# Fitting a minibinder to a MaoC family dehydratase

This site on a MaoC family dehydratase from a Dehalococcoidia bacterium poses a mixed chemical problem. Its helices present greasy side chains close to acidic ones, while a neighbouring strand offers backbone groups for hydrogen bonding. A binder has to cover the oily surface without leaving polar groups stranded away from water.

Target sequence: MLPAPGEELNLGRWVVDDEFVQEYLGAVEDSSPIYREVDAVPPLALAARALGALLEELSLPPGAIHGAQELDCRRMVRHGEEVSCIARPSRPMRRGDWQFVTFDFTLYGANDEPVVSGKSTVLIPG

Starting minibinder, 65 residues: LTVRVEARDRAGRTVDITRRAPVRASDTIEQWRYASRVEAEALEALRGDGDVTMRVRFEVDLDAR

Structure prediction before any mutation:
């Protein structure tokens, strides 16, 4: 079931270590050396973890699809940082045979510094 | 599938890349694979030092499902 619009969901606190990053890169088959060269956690790895945690909180019906992803990084997250993630669902909007639900999330670093904001849009049939 | 990545380094150098691919709306893993490659491409082009700011956006084409 979908949470109420504006309801905060605590998606957890994560240490973004090498295991976290390598699991993501393996899943998306991204072998670029750039992330080590510039010492950056892939921004989409953070979005994927947030979306994964969000989907564990929800019971989406069969046929749901991920329609859009947006991510705004104020800085790169580095290997070994600990971040916490809070998400907020929007009011569902129906268009044709789809219900559009957007989840806004924010990752916080040390001292509650917001470092990443993102938006995941899920399309639900029916 | 449309992917756009914008990045800027501390020196003010910028990259803005948009790529499109015919990925089915239901093929979530392929969407993320493609988006990851565009993200890597943007970082490789910039190779910035310090606090890189970055915006990543991708969206599916529902007519391509």
């Amino acid at each position: 079931m979908l949470p109420a619009p504006g309801e905060e969901l605590n998606l957890g606190r994560w240490v973004v270590d090498d295991e976290f990053v390598q699991e993501y890169l393996g899943a998306v088959e991204d072998s670029s050396p750039i992330y080590r060269e510039v010492d950056a956690v892939p921004p989409l790895a953070l979005a994927a973890r947030a979306l994964g945690a969000l989907l564990e909180e929800l019971s989406l019906p069969p046929g749901a699809i991920h329609g859009a992803q947006e991510l705004d990084c104020r800085r790169m997250v580095r290997h070994g940082e600990e971040v916490s993630c809070i998400a907020r669902p929007s009011r569902p909007m129906r268009r044709g045979d789809w219900q559009f639900v957007t989840f806004d999330f924010t990752l916080y670093g040390a001292n509650d510094e917001p470092v990443v904001s993102g938006k995941s849009t899920v399309l639900i049939p029916g | 599938l449309t992917v756009r990545v914008e990045a800027r380094d501390r020196a003010g150098r910028t990259v803005d890349i948009t790529r499109r691919a015919p990925v089915r709306a239901s093929d979530t893993i392929e969407q993320w694979r493609y988006a990851s490659r565009v993200e890597a491409e943007a970082l490789e082009a910039l190779r910035g030092d310090g606090d890189v700011t970055m915006r990543v956006r991708f969206e599916v084409d529902l007519d391509a499902r």

The binder begins with its first helix against the target's helices and its third strand paired with the target strand running from G67 to C73. Each step makes replacements in the running best. All structures and binding effects here are computed, and confirming them would take experiments.

## 1. What comes of E to P at position 39, R to K at 57, F to Q at 58 and E to L at 59?

Prediction: a large loss. No reliable bound arrangement emerges, so contacts cannot be compared. Proline may disrupt the helix where E39 hydrogen-bonds to the backbone of target L44, and glutamine lacks the ring that F58 rests against target L44 and H66.

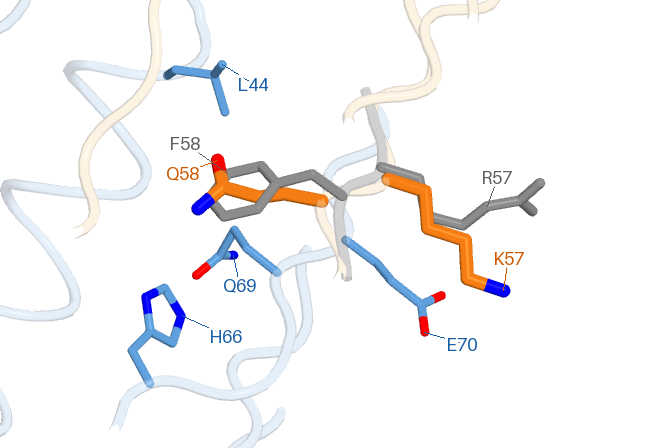
F to Q at 58 and R to K at 57, with old side chains gray, new ones orange, and target L44, H66, Q69 and E70 blue. These views use one predicted model apiece and draw its polar contacts as dashes; the text follows the consensus of the predictions, so the two can differ.

## 2. What about S to A at position 26, A to K at 35, R to E at 47 and D to S at 51?

Prediction: computed binding goes down. Binder loop position 47 gives up its salt bridge to target E37 and its contact with I34. An acid probably suits this acidic neighbourhood poorly, though the other replacements may contribute.

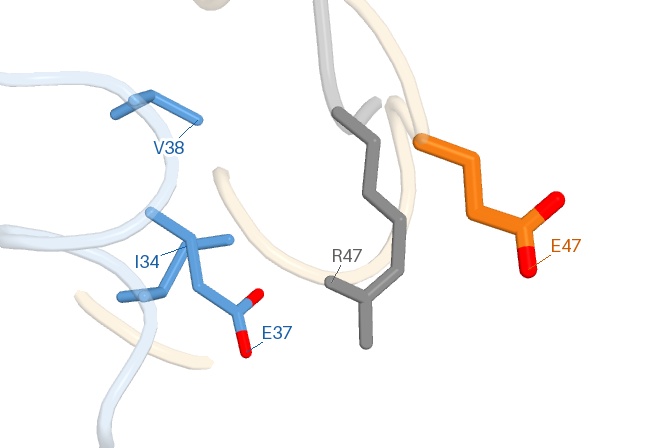
R to E at 47, beside target I34, E37 and V38.

## 3. How do W to V at position 32, R to W at 47, T to Q at 53 and R to M at 65 fare?

Prediction: essentially no change, so the starting design stays. Binder V32 reaches only target V28, abandoning tryptophan's broad footprint. New contacts from Q53 to target R74 and from M65 to target I65 may compensate.

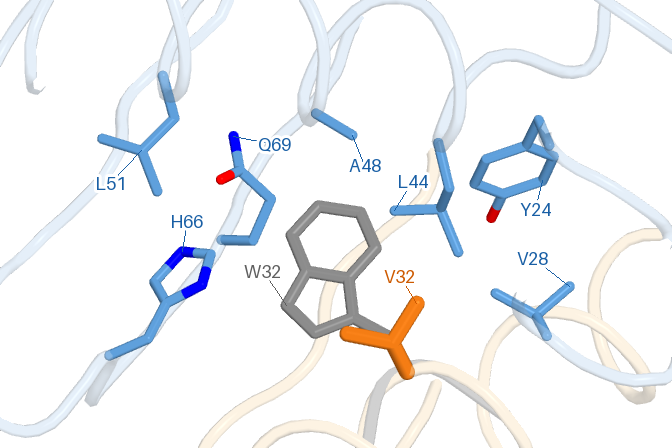
W to V at 32, among target V28, L44, A48 and H66.

## 4. What follows from V to W at position 52, M to Y at 54 and V to I at 56?

Prediction: a gain, making this the running best. In the binder's loop, W52 spreads beyond target M76 to V38 and A40. Along the strand, Y54 adds packing against target C73 and I56 against target L71, both retaining their backbone hydrogen bonds. Together, the larger side chains plausibly bury more nonpolar surface.

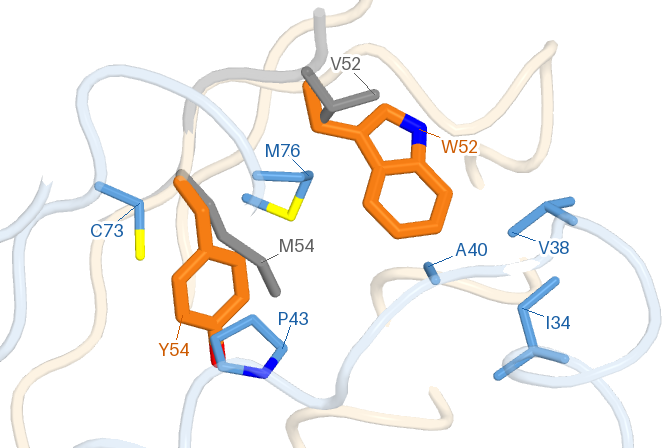
M to Y at 54 and V to W at 52, with target V38, A40, P43, C73 and M76.

## 5. What happens with Q to N at position 31 and Y to K at 54?

Prediction: computed binding falls sharply. Binder K54 still meets target P43 and C73 but loses M76, and its charge is probably unwelcome on that nonpolar patch. N31 also loses a glancing contact with target H66.

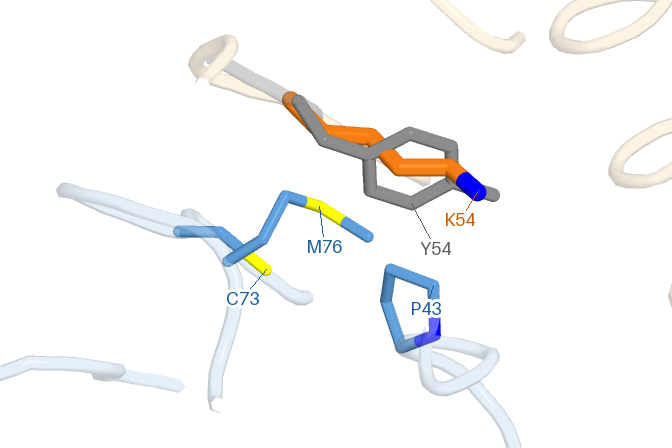
Y to K at 54, near target P43, C73 and M76.

## 6. What about Q to R at position 31, V to I at 38 and G to A at 48?

Prediction: a loss. Binder R31 turns a faint contact with target H66 into a hydrogen bond to its backbone. However, E39 loses a hydrogen bond to target Y35 and R57 a salt bridge to target E70, which may outweigh it.

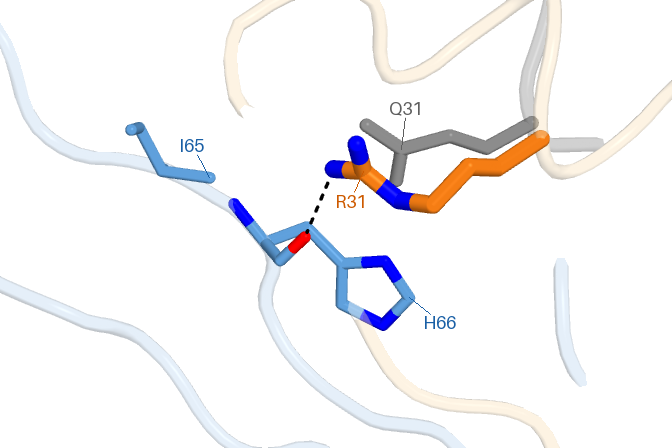
Q to R at 31, alongside target I65 and H66.

## 7. How do W to P at position 52, Y to M at 54 and V to G at 60 fare?

Prediction: computed binding drops. P52 no longer reaches target V38 or A40. Binder M54 and G60 keep their backbone hydrogen bonds but shed packing, suggesting that strand pairing benefits from side-chain support.

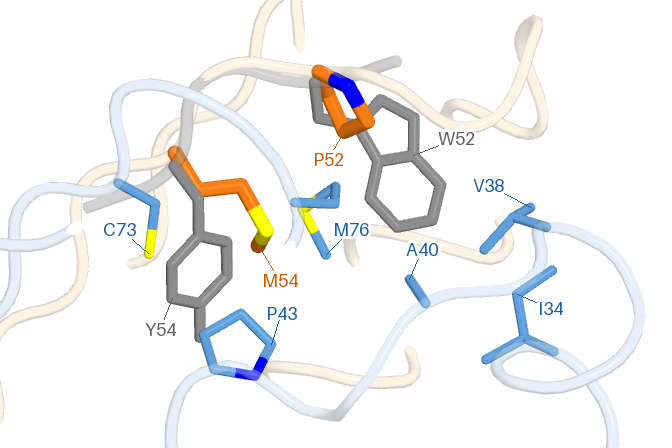
Y to M at 54 and W to P at 52, with target V38, A40, P43 and M76.

## 8. What comes of T to A at position 53, R to M at 55, E to K at 59 and A to D at 64?

Prediction: a large loss. On the binder's strand, neutral M55 cannot reproduce arginine's salt bridge to target D72, and K59 only grazes target A68, where glutamate sits closely. The missing charge pair is a plausible contributor.

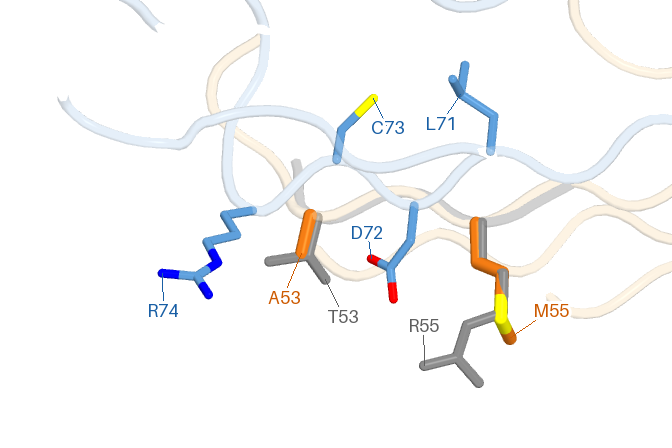
R to M at 55 and T to A at 53, opposite target L71 through R74.

## 9. What happens with Q to R at position 31 and D to G at 49?

Prediction: computed binding goes down. R31 again bonds to the backbone of target H66, and R57 again loses its salt bridge. Binder G49 makes no lasting contact. Both designs carrying R31 lose ground, although neither tests it alone.

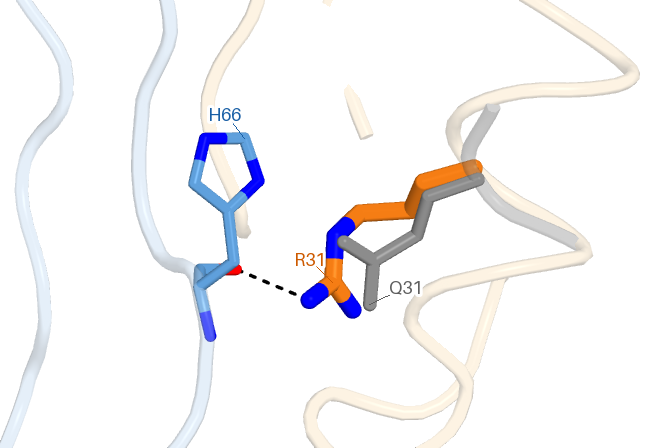
Q to R at 31, next to target H66.

## 10. What follows from V to A at position 60 and A to N at 64?

Prediction: computed binding goes up, and both replacements carry forward. Binder A60 preserves valine's packing and backbone hydrogen bond with target G67, while N64 has no stable partner. Binder T28 now meets target H66, perhaps because the altered loop lets the helix settle differently.

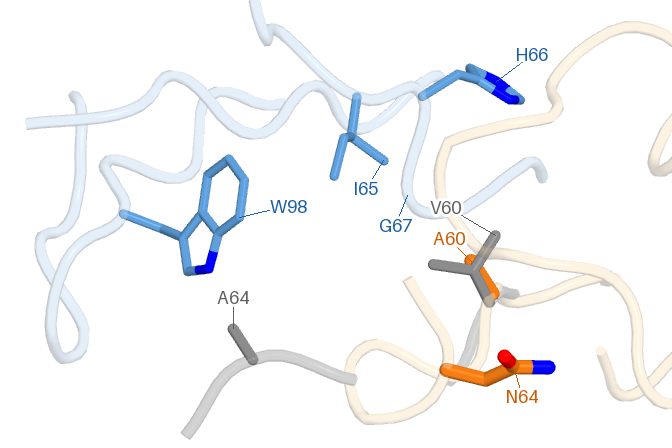
V to A at 60 and A to N at 64, near target H66, G67 and W98.

## 11. What about A to V at position 25, R to K at 47 and A to K at 60?

Prediction: a steep loss. Despite staying positive, binder K47 loses both target E37 and I34, so arginine's reach and shape may matter. K60 adds a hydrogen bond to the backbone of target H66 without rescuing the design.

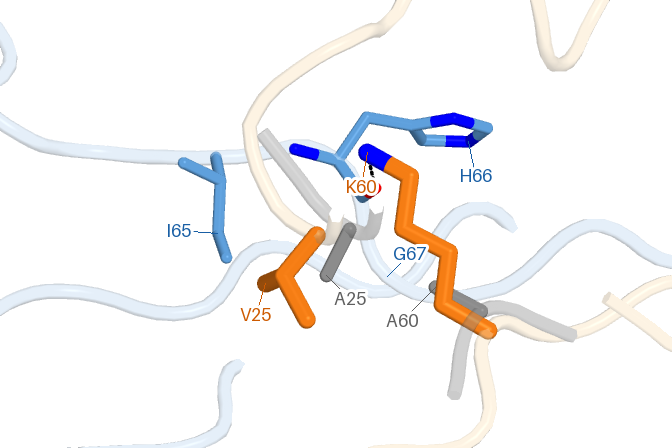
A to K at 60 and A to V at 25, beside target I65, H66 and G67.

## 12. How do T to V at position 28 and W to P at 52 fare?

Prediction: computed binding declines. Binder position 28 still touches target H66, but P52 keeps only target M76 of tryptophan's partners. Hydrogen bonds from binder E39 and E44 also disappear, hinting that rigid proline shifts the wider fit.

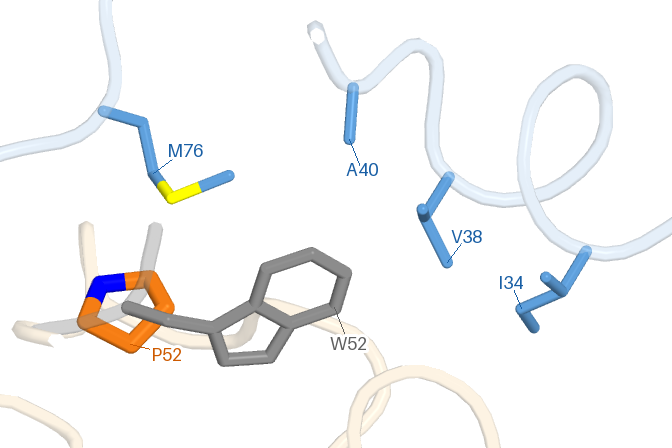
W to P at 52, near target V38, A40 and M76.

## 13. What comes of E to L at position 39, L to K at 43, D to E at 49 and R to G at 55?

Prediction: computed binding goes far down. L39 still lies against target P43 and L44, but its side chain cannot make glutamate's hydrogen bonds. K43 trades target Y35 for I34, bringing charge to a greasy surface, and G55 forfeits the salt bridge to target D72. Any of these could be costly.

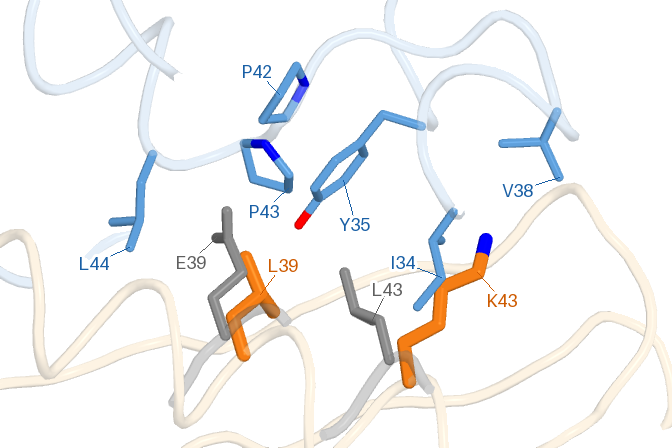
E to L at 39 and L to K at 43, with target I34, Y35, P43 and L44.

## 14. What happens with T to H at position 28, W to T at 32, R to Y at 57 and A to L at 60?

Prediction: a large loss. Binder T32 touches only target V28, vacating the hollow around L44, A48 and L51, and Y57 cannot form a salt bridge with target E70. Since step 3 tolerates losing W32, a smaller side chain there may not be the whole explanation.

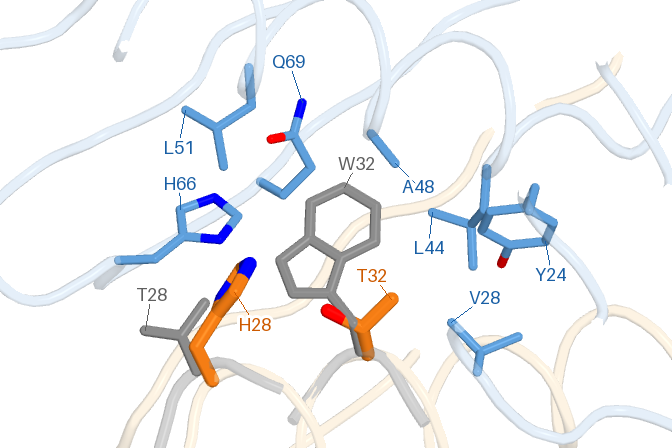
W to T at 32 and T to H at 28, among target V28, L44, L51 and H66.

## 15. What follows from A to K at position 11, A to P at 25, G to D at 50 and R to E at 57?

Prediction: a loss. Binder E57 puts a negative charge beside target E70, presumably turning attraction into repulsion. New hydrogen bonds, including one from the backbone of D50 to target R78, do not appear to make up the difference.

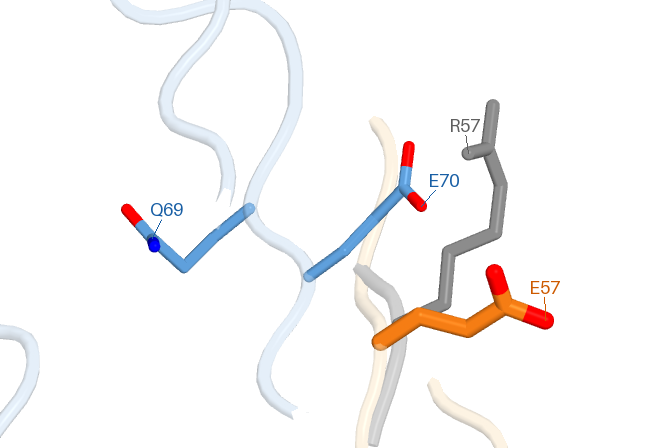
R to E at 57, opposite target Q69 and E70.

## 16. What about L to M at position 1, G to A at 48, D to G at 49 and W to I at 52?

Prediction: a gain, and all four join the running best. I52 keeps only target M76, while G49 brushes the surface around target V38. Binder A40 and L43 regain target Y35 and I34, respectively. The loop may sit more comfortably, but the contacts alone do not explain the gain: the P52 designs show similar shifts.

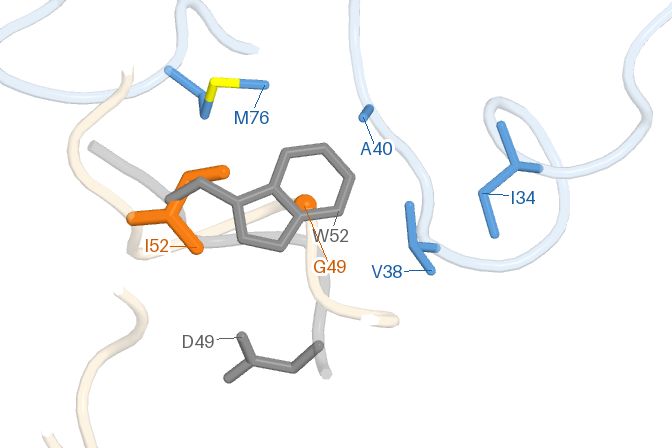
W to I at 52 and D to G at 49, near target I34, V38, A40 and M76.

## 17. How do A to F at position 40, F to H at 58 and R to M at 65 fare?

Prediction: computed binding goes down. Binder H58 holds on to target Q69 but loses L44 and H66, so the smaller, more polar ring probably fits less well. On the helix, F40 exchanges target Y35 for S32 and I34.

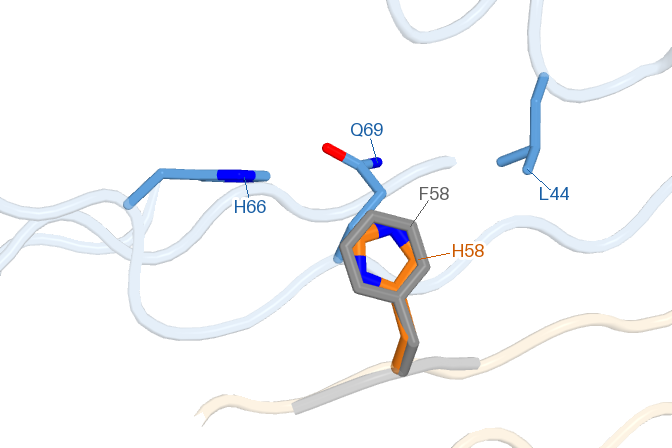
F to H at 58, beside target L44, H66 and Q69.

## 18. What comes of S to V at position 26 and R to A at 33?

Prediction: computed binding holds about level, and the running best stays. A33 loses the salt bridge to target E29 but still touches V28, while binder V26 makes firmer contact with target I65. Either the effects cancel or neither matters much.

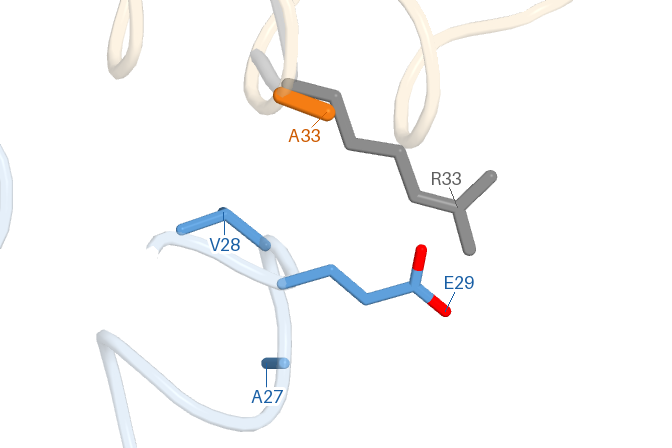
R to A at 33, alongside target A27, V28 and E29.

## 19. What happens with A to Q at position 25 and F to Y at 58?

Prediction: a large loss. Like histidine, binder Y58 retains target Q69 but loses L44 and H66. Its added hydroxyl may be hard to accommodate, though Q25, now against target I65, could share responsibility.

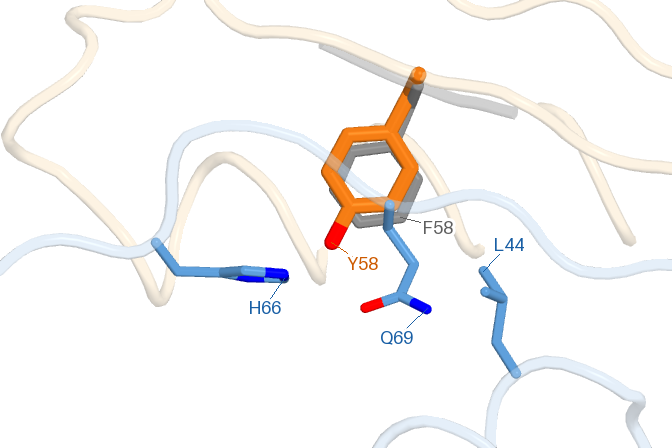
F to Y at 58, beside target L44, H66 and Q69.

## What this target wants from a binder

The overall best comes from step 16 and builds on steps 4 and 10, with a large predicted gain over the start.

Final sequence: MTVRVEARDRAGRTVDITRRAPVRASDTIEQWRYASRVEAEALEALRAGGDITYRIRFEADLDNR

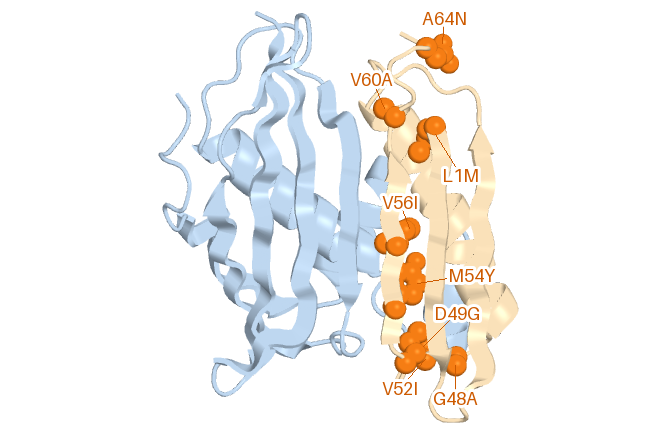
The final complex, with the target pale blue, the binder pale orange and side chains that differ from the start as orange spheres.

Because replacements come in groups, preferences at single positions remain inferences. The predictions favor a binder strand whose backbone pairs with target G67, Q69, L71 and C73, supported by largely nonpolar side chains: Y54, I56 and F58, with I52 and a small A60 in the flanking loops. They also favor arginines at binder positions 47, 55 and 57, facing target E37, D72 and E70.

On the binder's helix, the favored design uses E39 to hydrogen-bond to the backbone of target L44, and L43 to cover target I34 and Y35. W32 fills the hollow beside target L44, although one design fares similarly without it.

The predictions disfavor combinations that put polar groups at binder position 58, lysine at 54, proline at 39 or 52, or acids opposite the target's acids. An extra hydrogen bond is no guarantee of a predicted gain when existing packing or charge pairs are lost.